User: How can a nanobody grip a helical surface where greasy leucine, valine and phenylalanine side chains lie among charged ones? The target is an Hpt domain-containing protein from Agathobacter, possibly just one domain of it.

Target sequence: MNEIERLREKGCHVDEAIARCGGDDAFYLELVQLALAKERYEGIKLLLETKNYKGAFEAAHALKGVVINLSLTPMEQIAIDMTEKLRPQQPVDLSEDLTALLQWRDSLEACM

Starting nanobody: QVQLVESGGGLVQPGGSLRLSCAASGFFFNFLTINWYRQVPGQGLEWVTSIDLYGKTEYADSVKGRFTVSRDNPKSTVSLQMNSLKPEDTGVYYCMAEFPTKSRREHWGQGTQVTVSS

A model of the two together, with the target as the first chain:
Amino acid sequence: MNEIERLREKGCHVDEAIARCGGDDAFYLELVQLALAKERYEGIKLLLETKNYKGAFEAAHALKGVVINLSLTPMEQIAIDMTEKLRPQQPVDLSEDLTALLQWRDSLEACM
Amino acid sequence: QVQLVESGGGLVQPGGSLRLSCAASGFFFNFLTINWYRQVPGQGLEWVTSIDLYGKTEYADSVKGRFTVSRDNPKSTVSLQMNSLKPEDTGVYYCMAEFPTKSRREHWGQGTQVTVSS
Repeated sequence: MNEIERLREKGCHVDEAIARCGGDDAFYLELVQLALAKERYEGIKLLLETKNYKGAFEAAHALKGVVINLSLTPMEQIAIDMTEKLRPQQPVDLSEDLTALLQWRDSLEACM
Repeated sequence: QVQLVESGGGLVQPGGSLRLSCAASGFFFNFLTINWYRQVPGQGLEWVTSIDLYGKTEYADSVKGRFTVSRDNPKSTVSLQMNSLKPEDTGVYYCMAEFPTKSRREHWGQGTQVTVSS
């Protein structure tokens, strides 16, 4: 089972995303690697820990964009909810959201 | 497909300020590193600054402390605030987008003219 089939098994709507990438499977997988890079998630966590809610909103919004564009479906609603909770740029508890997000990030990275 | 449009150039006196904008097509913006380059008369193309997909910035020594790059992910834009402008900052400013991947896939805007003159 290849990477794309493993992602599909996890619930990702990969065919829609590959079409947005011009039908280029390899390029799609390169972008998935970027979307799942640990640095992105560690960055969001650090922004929240340091109470940089403006930065956290912008990072969450970027994450929402990449997961939707790549059809990383199990992560989409989590990213949307985090973005909306952060939109006021005020203190908010995202511990449960982060836990769920990181669990799916790890699960999808294992497909790679 | 990535498309980039620069705006905000113009004529300004030495010591003045300008704010450049680079608007990107929306689908791929959150994957991109955005660079600013300038074509200075009588000199080649010069890298000015970059902002990566995580918001990390770098600056050429010639502009440090005077220029600030920022990105607005919801608006799919990058801004370059240019303060304390000097005649040697005159040139055509380009934004260039690239993916931080093996394929890179560079994309260039059409440029915006900045003129610093009395």

Reply: It has to cover the nonpolar patch while giving nearby charges partners or access to water. All structures and binding effects here are computed, not measured, and may be mistaken. Numbering runs sequentially along each chain, without an antibody scheme. Each candidate is compared with the reference, the best design so far.

User: What does F27W/R105K do, in CDR1 and CDR3?

Reply: The modelled interface deteriorates. Binder W27 touches target R20 and N69 but lacks the old backbone hydrogen bond to N69. K105 keeps the salt bridge to target D24 without arginine's packing against target F27. Binder Y54 also leaves target E39 and R40. Either replacement could be responsible.

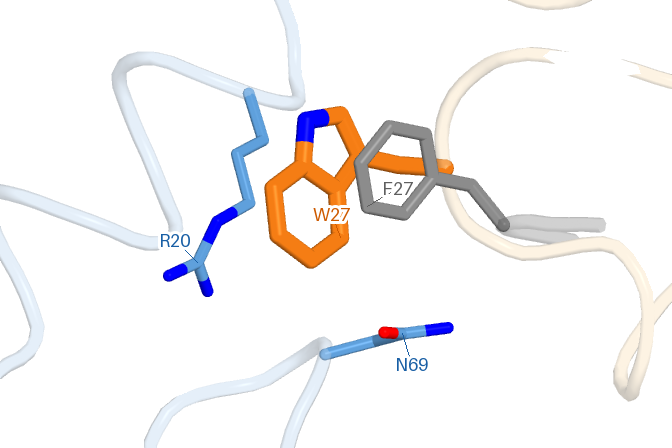
F27W beside target R20 and N69, with the old side chain gray, the new one orange and target residues blue. Each close-up shows one of several predicted models, with close polar atoms joined by dashes; a bond that most other predictions lack is treated as absent in the text.

User: And P100F, in CDR3?

Reply: It gives a predicted loss. Phenylalanine rests against target L34 just as proline does, so the contacts don't explain it. Proline's ring may help by restraining the loop.

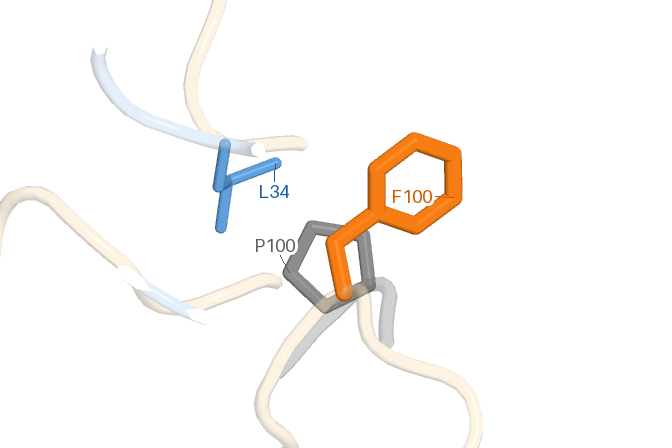
P100F with target L34.

User: What about R105L?

Reply: A loss is predicted. Arginine pairs with target D24 and lies against target F27, whereas the shorter, uncharged leucine finds no steady partner. Binder D72 also ends up near target E58, a like charge.

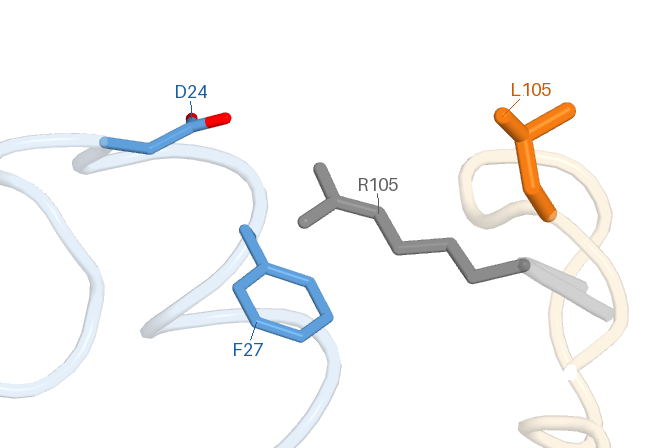
R105L with target D24 and F27.

User: How does F27M/F99R fare?

Reply: The modelled interface deteriorates sharply. Binder F27's backbone bonds to target N69 in the reference, and F99, in CDR3, packs against target F27 and L31. The candidate has no reliable pose to compare. A charge on that nonpolar patch is a plausible cause, but the replacements aren't separated.

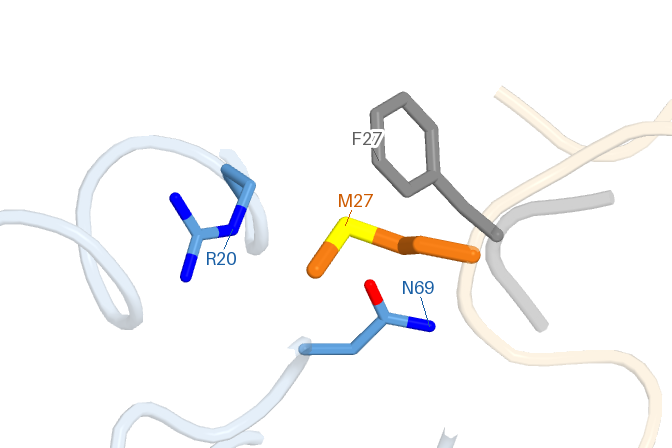
F27M with target R20 and N69.

User: What if the replacement is R105Y?

Reply: The prediction is a loss. Tyrosine preserves the packing on target F27 but cannot form the salt bridge to D24. Arginine seems suited here because it supplies both a charge and a broad packing surface.

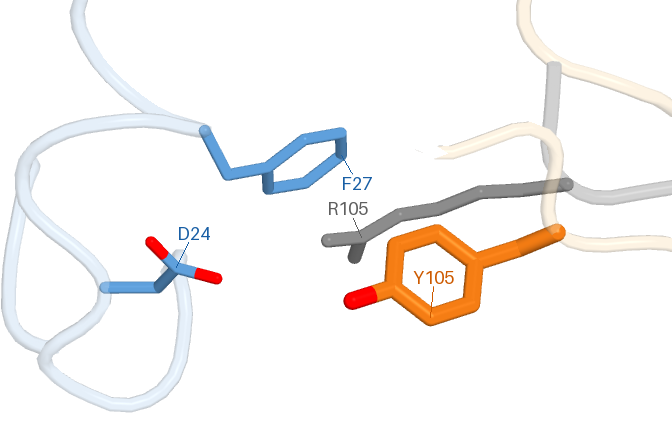
R105Y with target D24 and F27.

User: What comes of F31L/F99L, in CDR1 and CDR3?

Reply: A large predicted loss. Binder L31 keeps target L31, L34 and V66 but no longer reaches L70, while L99 retains phenylalanine's partners, target F27 and L31. Two smaller side chains may fill the space less well, though this pair cannot show which matters.

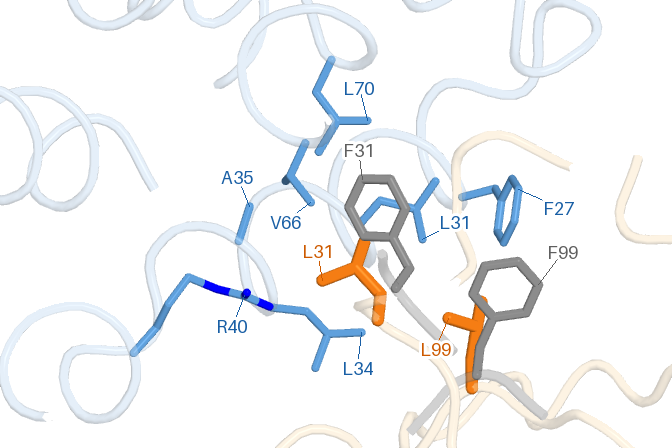
F31L/F99L with target F27, L31, L34, V66 and L70.

User: And P100L?

Reply: The modelled interface deteriorates. Leucine only grazes target L34, where proline sits firmly, and binder F31 trades its contact with L34 for one with N69. Nonpolar character alone apparently isn't enough at position 100.

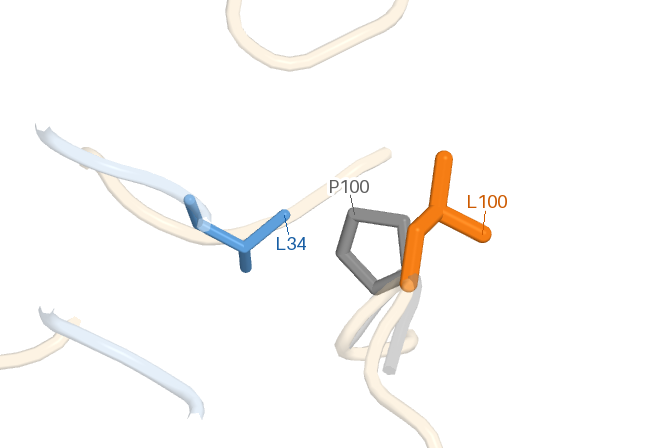
P100L with target L34.

User: What happens with K56R/K102P, in CDR2 and CDR3?

Reply: The modelled interface improves, and this candidate becomes the reference. Binder K56 has no steady contact, but R56 forms a salt bridge with target E39. P102 packs against target E30, which lysine only brushes, and may stiffen the loop. Both carry forward, with their separate shares unknown.

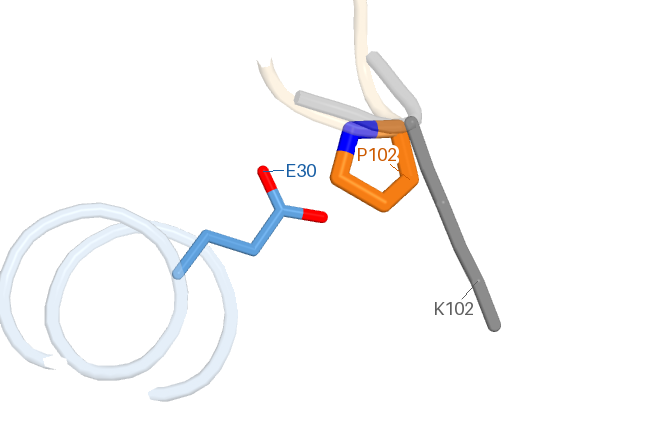
K102P with target E30.

User: On that background, what does P100Y do?

Reply: It brings a predicted loss. Tyrosine still touches target L34, and binder F28 gains target F27, so no missing contact accounts for it. Three different replacements now suggest that proline's shape or rigidity matters.

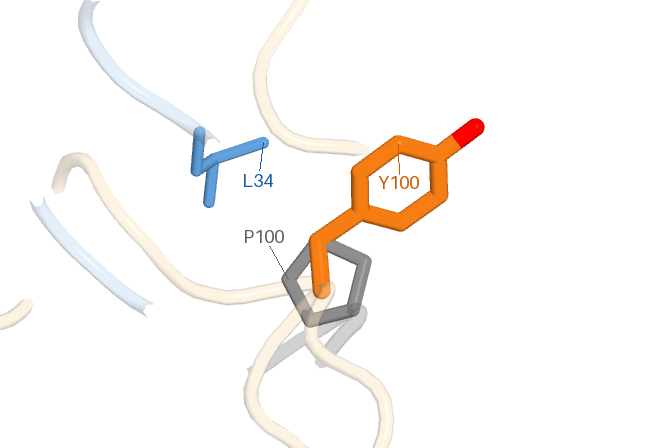
P100Y with target L34.

User: How about F31Y?

Reply: The modelled interface deteriorates badly. Tyrosine keeps target L31, L34, V66 and L70, drops N69 and hydrogen-bonds to the V66 backbone. That bond may not repay the cost of crowding a hydroxyl into nonpolar surroundings, away from water.

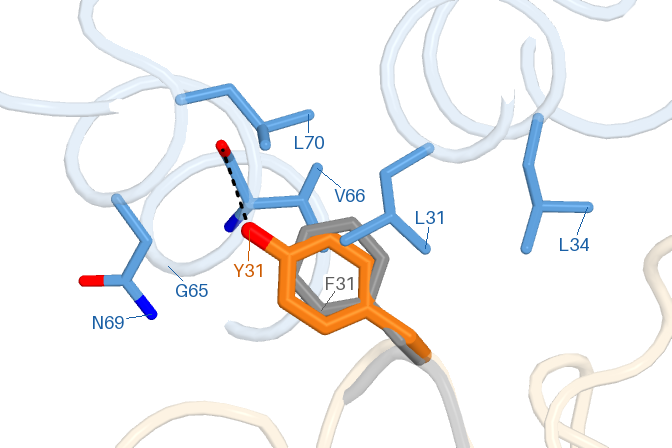
F31Y with target L31, L34, V66, N69 and L70.

User: And F99W?

Reply: The predicted loss is large. Tryptophan meets the same target residues, F27 and L31, and CDR1 even adds contacts, so the contacts offer no explanation. The larger ring may simply fit poorly.

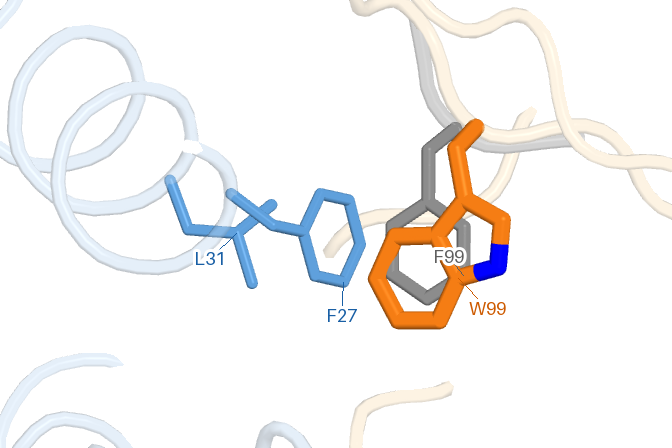
F99W with target F27 and L31.

User: What does the binder's F27L change?

Reply: The modelled interface is essentially unchanged, so the reference stays. Leucine keeps the backbone hydrogen bond to target N69 and adds packing on R20. A backbone bond needs no particular side chain, which may explain the tolerance.

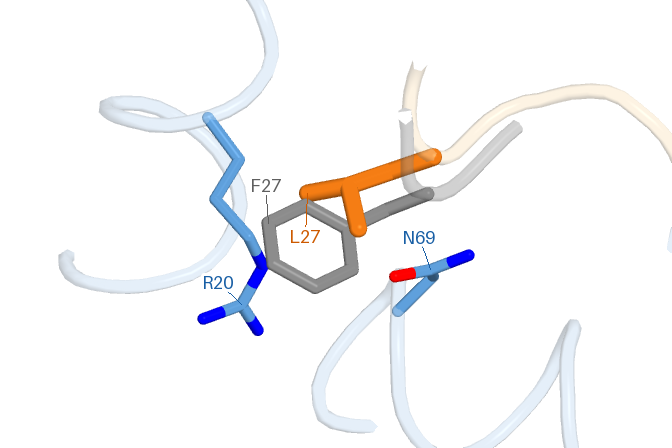
F27L with target R20 and N69.

User: How does F31M/L53F, in CDR1 and CDR2, compare?

Reply: It comes out as a predicted loss. Methionine exchanges target N69 for A35, and F53 adds target R40 to leucine's contact with L34. Binder F27 loses its backbone bond to N69. Extra contacts don't ensure a better fit, and neither replacement can be singled out.

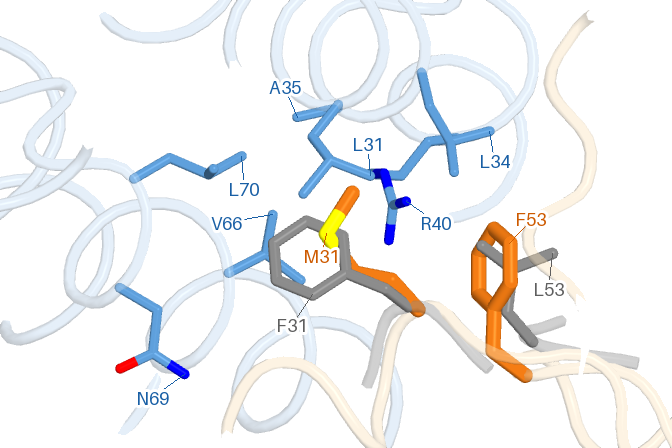
F31M/L53F with target L31, L34, A35, R40 and N69.

User: What about F31L alone?

Reply: This is a predicted gain, and it becomes the reference. Leucine holds target L31, L34 and V66 while releasing N69 and L70, which binder F28 takes up. Binder N30 also hydrogen-bonds to the backbone of target A62. The smaller side chain seems to let CDR1 settle. This points to F99L as the trouble in the earlier pair, although the background differs.

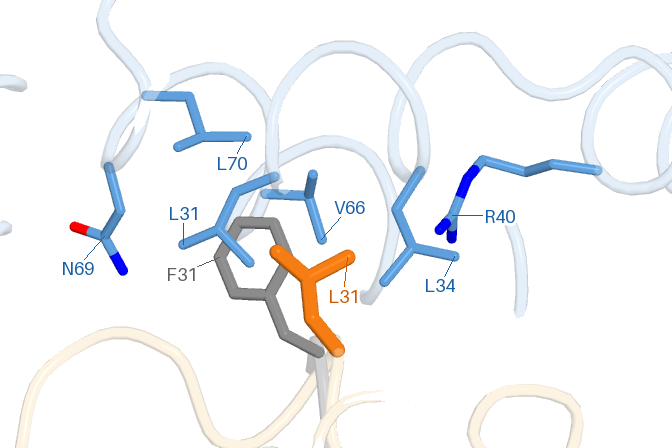
F31L with target L31, L34, V66, N69 and L70.

User: What follows from P102L?

Reply: The modelled interface deteriorates. Leucine makes only glancing contact with target E30, against which proline packs. Losing proline's restraint may loosen this part of CDR3.

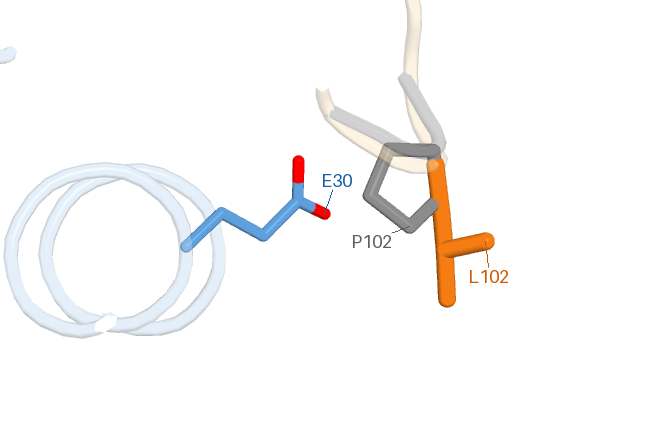
P102L with target E30.

User: And F28L, in CDR1?

Reply: A large loss is predicted. Phenylalanine spans target R20, C21, L31, N69 and L70, while leucine reaches only the last two. Binder F27 picks up C21, but that apparently cannot replace the broad ring.

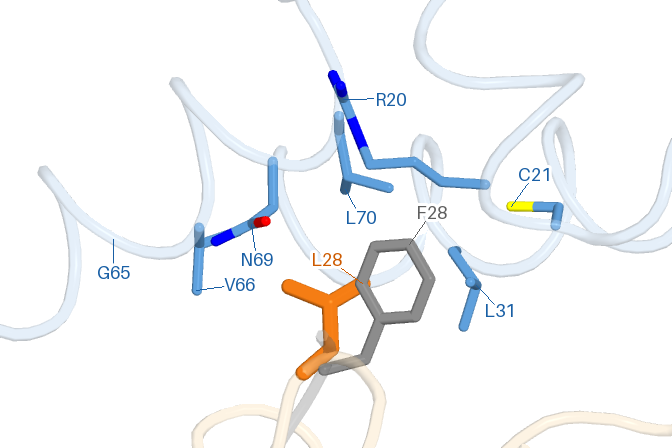
F28L with target R20, C21, L31, N69 and L70.

User: What is the result of F28G/L53F?

Reply: The modelled interface deteriorates severely. Glycine, lacking a side chain, gives up the ring's packing and scarcely meets target N69. Binder F27 moves onto target C21, L31 and N69, and F53 adds R40. The missing ring is the likely cause, given F28L, but L53F may contribute.

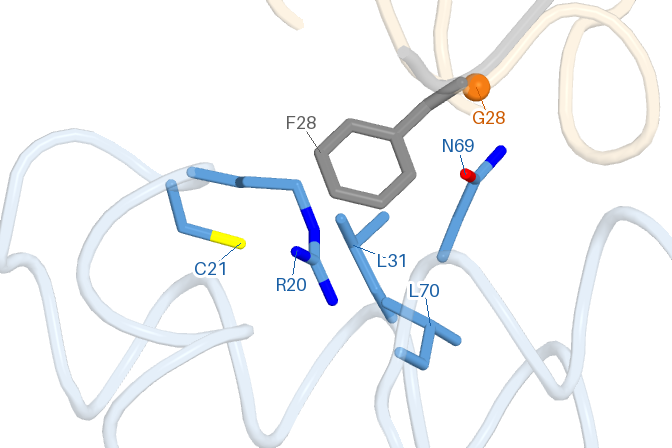
F28G/L53F with target R20, C21, L31, N69 and L70.

User: And F28R/Y54A, in CDR1 and CDR2?

Reply: The prediction is a heavy loss, with no trustworthy pose. The pair removes both the ring at position 28 and the tyrosine that lies against target E39 and R40. Arginine may also sit badly among target leucines, but the effects cannot be separated.

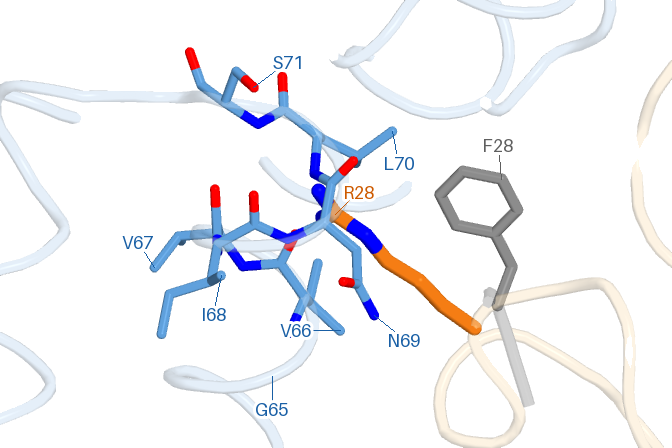
F28R laid onto the earlier design's pose, with target V66, N69 and L70.

User: What does P102D do?

Reply: It yields a predicted loss. Aspartate hardly touches target E30, giving up proline's packing and bringing a like charge nearby. Since neutral leucine also loses, the absence of proline may matter more than repulsion.

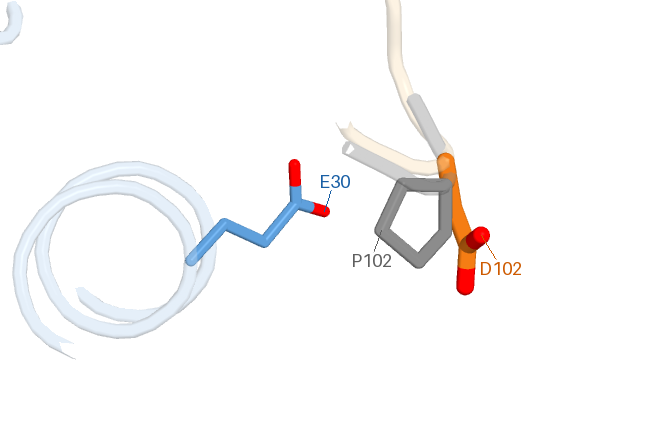
P102D with target E30.

User: Which design is best overall?

Reply: The one carrying F31L/K56R/K102P. Its modelled interface is confidently placed and greatly improved over the start.

Final nanobody: QVQLVESGGGLVQPGGSLRLSCAASGFFFNLLTINWYRQVPGQGLEWVTSIDLYGRTEYADSVKGRFTVSRDNPKSTVSLQMNSLKPEDTGVYYCMAEFPTPSRREHWGQGTQVTVSS

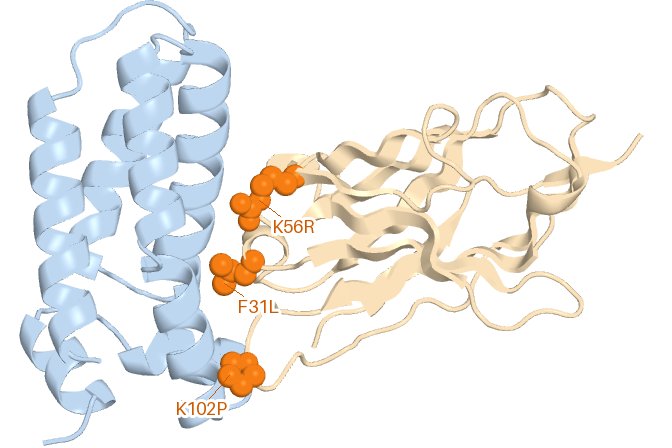
The whole final complex, with the target pale blue, the binder pale orange and the side chains that differ from the start as orange spheres.

User: So what does this target want from a binder?

Reply: The predictions favor a closely fitted nonpolar core. Binder position 28 needs phenylalanine's reach from target R20 and C21 to L70, position 31 does best with leucine against target L31, L34 and V66, and position 99 with phenylalanine against target F27 and L31. Binder position 27 tolerates leucine.

Around that core, they favor prolines at 100 and 102, against target L34 and E30, and arginine at 105, pairing with D24. Arginine at 56 pairs with target E39, though its predicted benefit is seen only alongside P102. Binder Y54 covers target E39 and R40, and T101 and S103 hydrogen-bond to E30, but none is tested alone.

The predictions argue against shrinking the ring at 28, adding a hydroxyl at 31, enlarging the ring at 99, replacing either proline, removing the charge at 105 and, less certainly, putting charges into the nonpolar core.